Substitutions in a nanobody designed against cysteine-rich CPCC

The target was a cysteine-rich CPCC protein from Paenibacillaceae, possibly just one domain of it: MKCGCQNPTTDLKLEADFLTDPIWCTICGYNLDPEDLSISPELLEIIEDWVSRYGEWIDIDTDTLVDRGIELEDEHNKEGIKIYEKLKIELGFKYELIYSPSVSARSYTNK

The starting binder was this 116-residue nanobody: QVQLQESGGGLVQPGGSLRLSCAASGDISSFRRAGWYRQSPGKQRELVATISRYGATFHVYSVKGRFTISRENAKNAWYLQMNSLKPEDTGVYYCHAIDRLREESWGQGTQVTVSS

The site on the target was largely acidic, with D21, D33, E56, D59 and D61 in loops and E35, D36, E45 and E48 in helices. Among them lay nonpolar residues, including F18, L19, L44, I60 and V66. Numbering runs straight along each chain and follows no antibody scheme.

All the structures and binding effects here were computed, and none was measured in a lab. Each mutant was built on the baseline, meaning the best design up to that point, and compared with it.

The first mutant, R53Y with F58L in CDR2, was predicted to bind much less tightly than the starting design. The binder's R53 had rested against the target's E35 in a salt bridge, while F58 had lain against the target's F18, S52 and E56. No reliable pose emerged for the mutant. Tyrosine lacks the charge and leucine offers less surface than a ring, so either substitution could have been responsible.

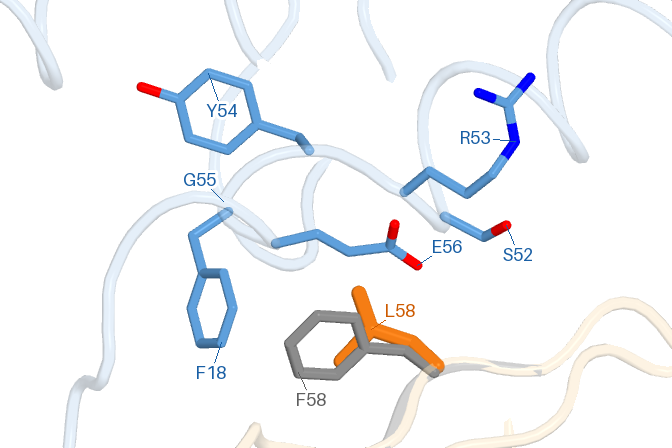
F58L near target F18, S52 and E56, overlaid on the earlier pose, with the old side chain gray, the new one orange and target residues blue. These views use one predicted model apiece and draw its polar contacts as dashes; the text counts only contacts that most of the models share.

Next came R32Y in CDR1 with F58W, and the prediction was that the pair greatly weakened binding. The binder's R32 had formed salt bridges with the target's D21 and D33, which a neutral tyrosine cannot do. Tryptophan kept position 58 aromatic but may have been too bulky beside the target's F18. Without a dependable model of the complex, both explanations remained guesses.

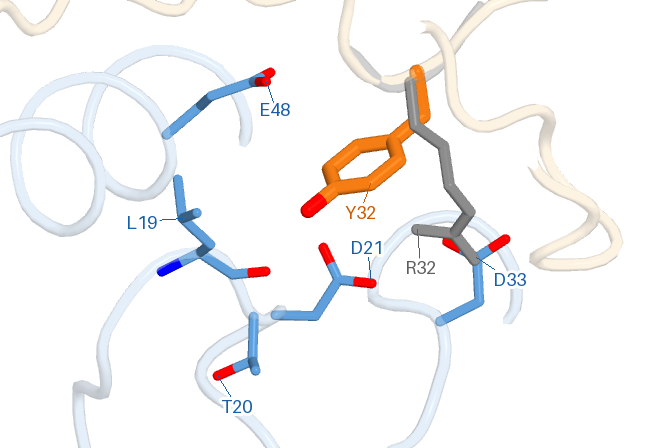
R32Y near target D21 and D33, overlaid on the earlier pose.

After R33V in CDR1 and Y54F in CDR2, the modelled interface was far less stable. The binder's R33 had leaned on the target's L19 and hydrogen-bonded to its backbone. The binder's Y54 had hydrogen-bonded to the target's E35 and lain against E48. Valine is short and nonpolar, and phenylalanine has no hydroxyl, so each removed a hydrogen-bond donor. The mutant could not be placed with confidence, and the effects could not be separated.

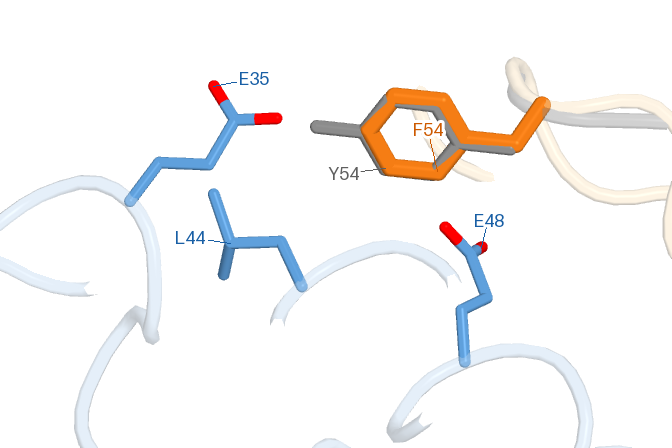
Y54F near target E35, L44 and E48, overlaid on the earlier pose.

Engineered into CDR3 on its own, R102K sharply loosened predicted binding. The arginine had paired with the target's D21 and hydrogen-bonded to the backbone of N31 and L32, whereas the lysine mutant found no convincing pose. Charge alone was evidently not enough. Arginine's flat guanidinium group can donate hydrogen bonds to several partners at once, an arrangement that lysine's shorter chain and compact tip probably could not reproduce.

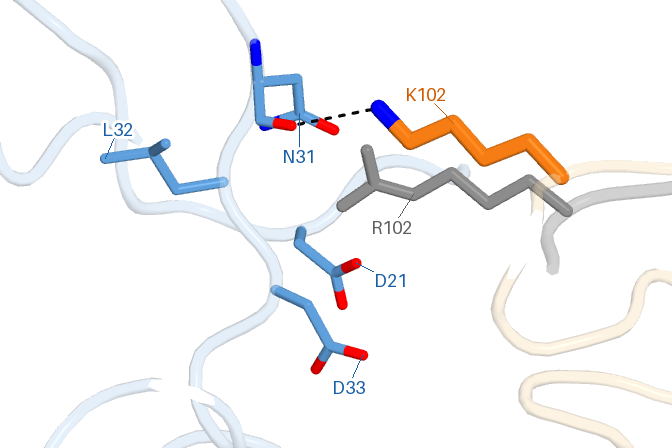
R102K beside target D21, N31, L32 and D33.

The R32G and R33S mutant was expected to bind much more weakly than the baseline. These small, neutral residues replaced the CDR1 arginines that had reached the target's D21, D33 and L19, and no trustworthy pose remained. Losing that much reach and positive charge opposite an acidic surface was a likely cause, though the share of each position was unclear.

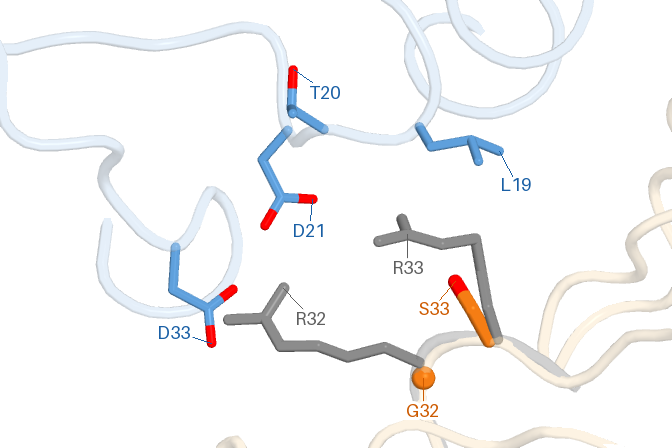
R32G and R33S near target L19, D21 and D33, overlaid on the earlier pose.

For L101D in CDR3, the computed answer was that binding stayed about the same. Neither leucine nor aspartate made lasting contact with the target, which probably explained why an acid was tolerated right next to R102. The binder's R53 picked up a salt bridge to the target's D33, but with no clear benefit, and the substitution was not kept.

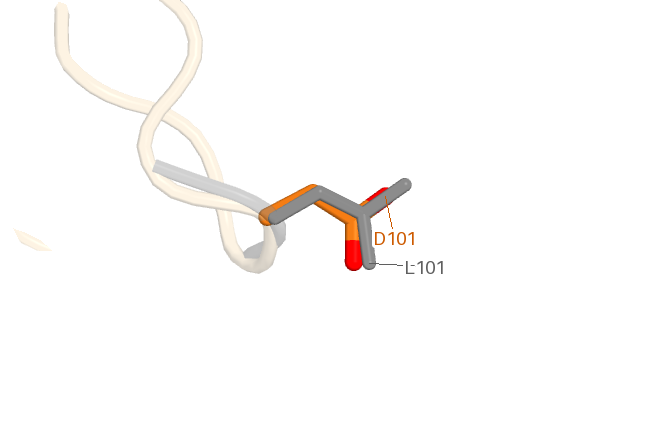
L101D, with no target residue near enough to be drawn.

With R53N and R102Y together, the predicted interface lost much of its stability. The binder gave up the charges that had paired with the target's E35 and D21, and its position on the target became uncertain. Asparagine and tyrosine can hydrogen-bond but cannot form salt bridges. Given the lysine result, the change at 102 might have been enough on its own.

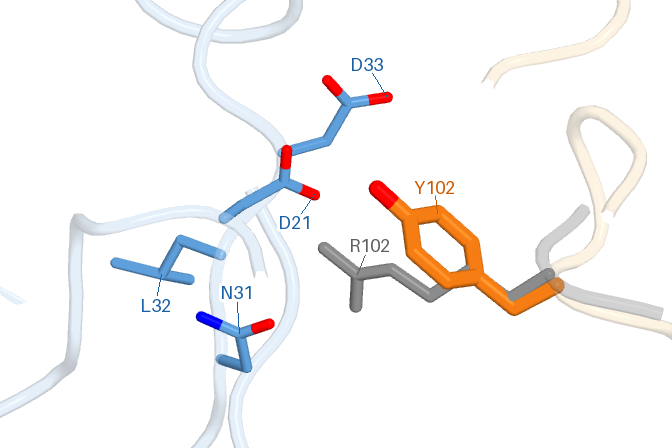
R102Y near target D21, N31 and L32, overlaid on the earlier pose.

Introducing T50Y in CDR2 along with R102H was predicted to loosen binding severely. The binder's T50 had only grazed the target's L19, and there may have been no room for a tyrosine. Histidine, short and mostly neutral, seemed a poor stand-in for arginine at the target's D21 and the neighbouring backbone. Again no pose was reliable, so this said little about position 50 itself.

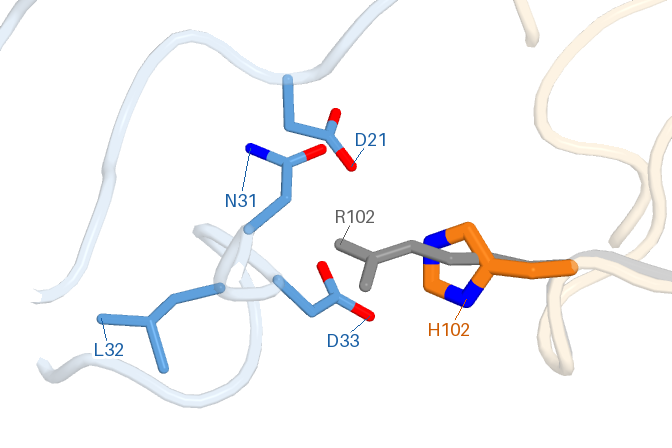
R102H near target D21, N31 and L32, overlaid on the earlier pose.

The A56G mutant, in CDR2, was predicted to bind more tightly than the baseline. Alanine had pressed against the target's E48 and D49, while glycine only brushed D49 and S52, and the binder's F58 gained contact with the target's G55. Removing the methyl group may have let the loop settle more comfortably against the helix, since glycine needs little room and allows backbone angles that other residues resist. This mutant became the baseline.

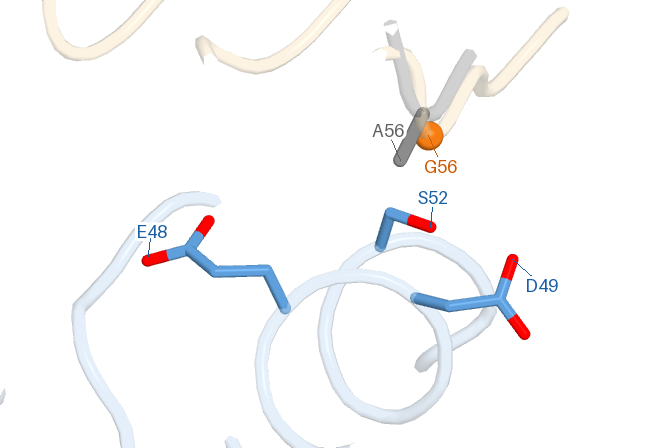
A56G beside target E48, D49 and S52.

Adding S30E in CDR1 and S52G in CDR2 strengthened binding, according to the prediction. Position 30 had no steady partner before or after, and position 52 only skimmed the target's E48 either way. The gains were next door, where the backbone of the binder's R53, Y54 and G55 now hydrogen-bonded to E48. Meanwhile R33 lost its hydrogen bond to the target's L19, and F58 lost contact with the target's G55 and E56.

Glycine at 52 probably let the loop wrap its backbone NH groups around the E48 carboxylate, although a contribution from S30E could not be excluded. Both substitutions joined A56G in the baseline.

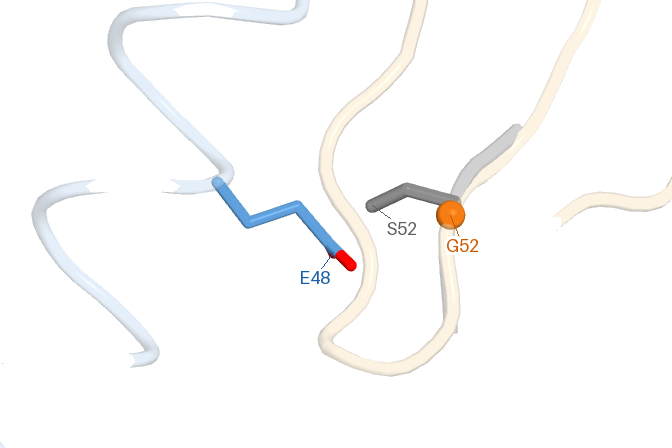
S52G beside target E48.

The modelled interface after F58Q was less stable than that baseline's. Phenylalanine had lain against the target's F18. Glutamine still did, and it added a hydrogen bond to the backbone of the target's Y54. That bond apparently did not make up for replacing a ring with a polar group, which is costly to pull out of water.

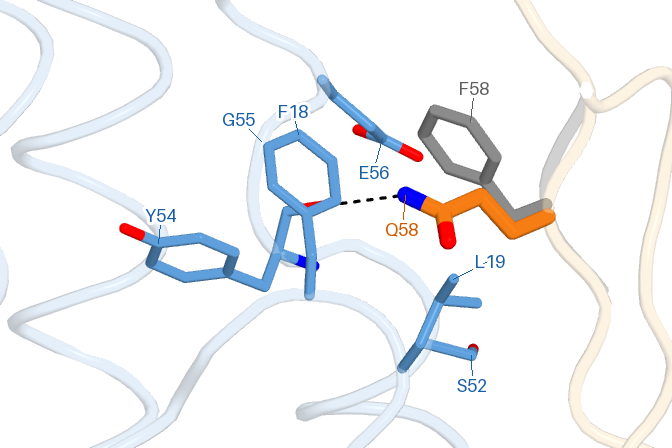
F58Q among target F18, L19 and Y54.

Put into the same baseline, F58N loosened predicted binding. The shorter asparagine lost contact with the target's F18 and hydrogen-bonded to the backbone of the target's S52 instead. The binder's T57 backbone also bonded to that serine, and R33 regained its bond to the target's L19, but T50 no longer sat against L19. As with glutamine, extra hydrogen bonds seemed a poor trade for nonpolar contact.

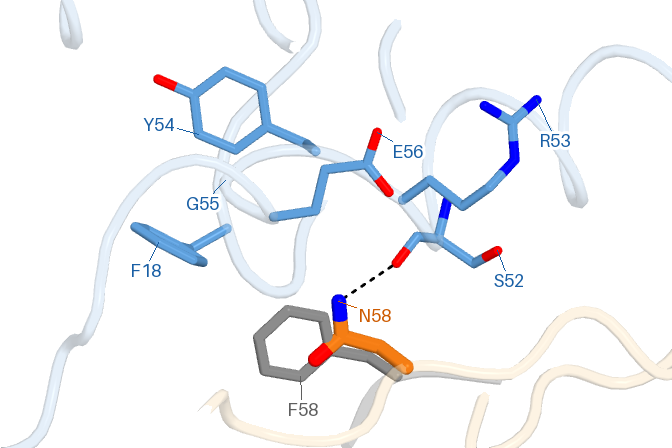
F58N near target F18 and S52.

The Y54N mutant was expected to bind far less tightly. In the baseline, the binder's tyrosine lay across the target's L44, E45 and E48, with its hydroxyl bonded to E35 and its backbone to E48. With asparagine, no credible pose was found. It was probably too small to cover that stretch of helix while also reaching E35.

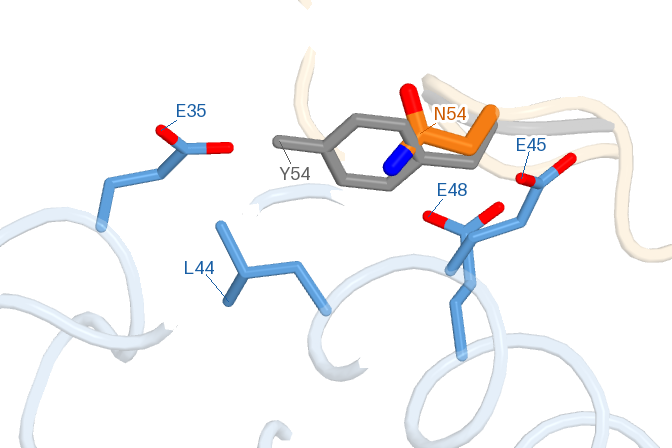
Y54N near target E35, L44, E45 and E48, overlaid on the earlier pose.

For R32Y with Y54L, the prediction was a large drop in binding, and the nanobody adopted a different pose. The binder's Y32 lay against the target's T20, W24 and N31, in place of arginine's salt bridges to D21 and D33. Its L54 had left the target's E35 and E48 and only grazed D21. With both anchors changed, apparently too little remained to hold the original orientation.

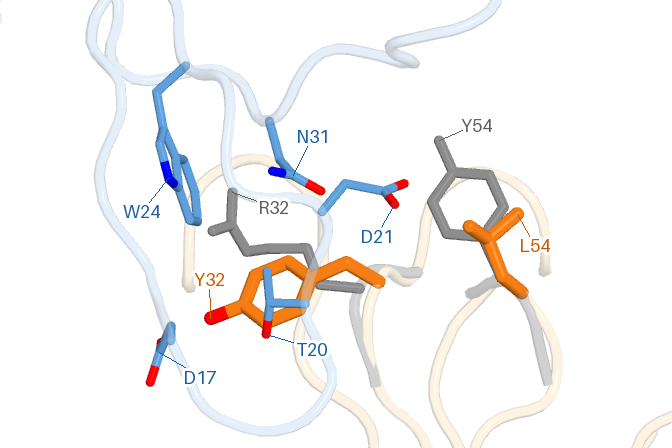
R32Y and Y54L near target T20, D21, W24 and N31, with the old binder overlaid on the new pose.

After Y54H, the computed interface was much less stable. Histidine nevertheless kept the tyrosine's hydrogen bonds to the target's E35 and E48, along with its contacts on L44, E45 and E48, so the local contacts did not explain the result. The visible loss was in CDR3, where the baseline's R100 salt bridges to the target's D33 and D36 disappeared. The smaller ring may have seated the binder a little differently.

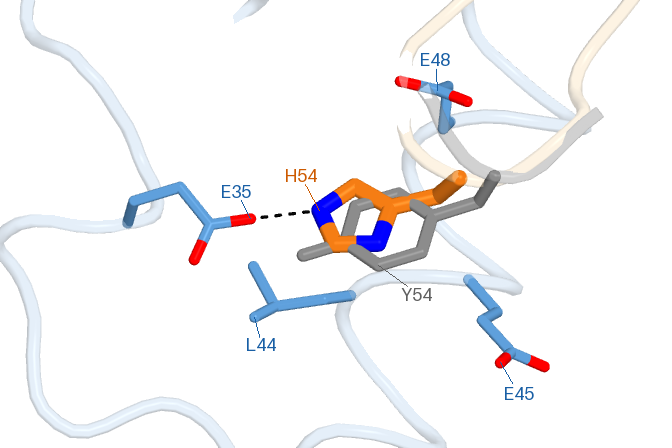
Y54H beside target E35, L44, E45 and E48.

Built into the baseline, E30D with G52S greatly loosened predicted binding. Position 30 still had no steady partner, and the restored serine skimmed the target's E48 just as glycine had. The binder's R33 recovered its bond to the target's L19, but the backbone bonds from R53, Y54 and G55 to E48 vanished. They had now come and gone with glycine at 52, which supported its role in shaping the loop, though position 30 had changed both times too.

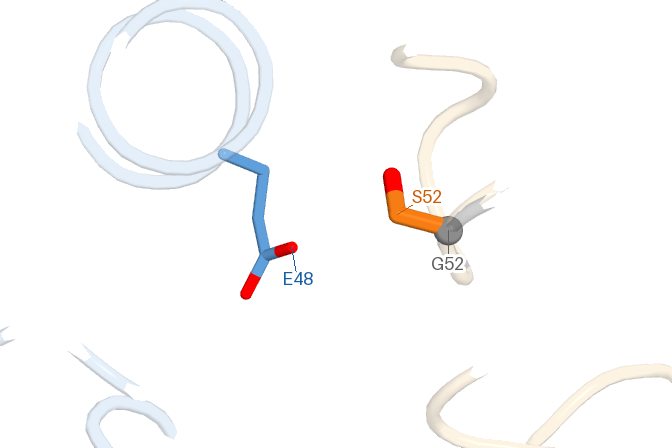
G52S beside target E48.

The T50S and G56K mutant was predicted to bind much less tightly, in a shifted pose. Serine only brushed the target's L19, where threonine had sat firmly. The binder's G56 had bonded to the target's E48 through its backbone, whereas lysine found no steady partner despite the nearby acids. The binder's R53 also lost its backbone bond to E48, and Y54 came away from L44 and E45. A long side chain may have disturbed the turn, but the methyl group lost at 50 could also have mattered.

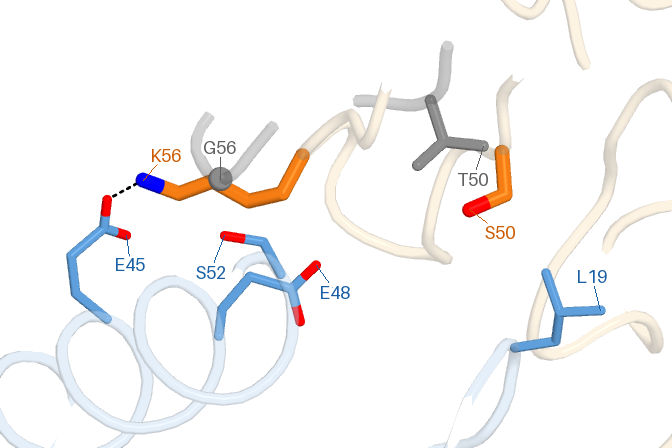
G56K and T50S near target L19, E45, E48 and S52.

The best design overall carried S30E, S52G and A56G. It was predicted to bind far better than the start, with moderate confidence in the modelled interface. Its sequence was: QVQLQESGGGLVQPGGSLRLSCAASGDISEFRRAGWYRQSPGKQRELVATIGRYGGTFHVYSVKGRFTISRENAKNAWYLQMNSLKPEDTGVYYCHAIDRLREESWGQGTQVTVSS

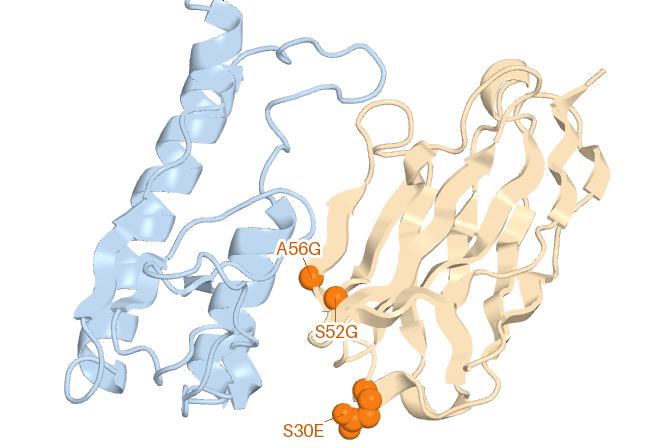
The final complex, with the target pale blue, the binder pale orange and the side chains that differ from the start shown as orange spheres.

Taken together, the predictions favored a binder that met the target's acids with well-placed arginines. The clearest case was R102, at the target's D21 and N31, where even lysine fell short. R32 reached the target's D21 and D33, R53 reached E35, and R100 reached D33 and D36, although none of these was substituted alone. In the framework, L47, V60, Y61 and S62 met the target's F18, I60, V66 and D61 respectively, but were never varied.

In CDR2, the predictions favored glycine at 56 and probably at 52, letting the loop backbone bond to the target's E48. They also favored tyrosine at 54, spanning the target's L44, E45 and E48 to reach E35, and phenylalanine at 58 against F18, with T50 and R33 resting on L19. They argued against replacing the contacting arginines, shrinking the tyrosine, trading the phenylalanine for a polar residue, or crowding the glycine-rich turn, even with a positive charge.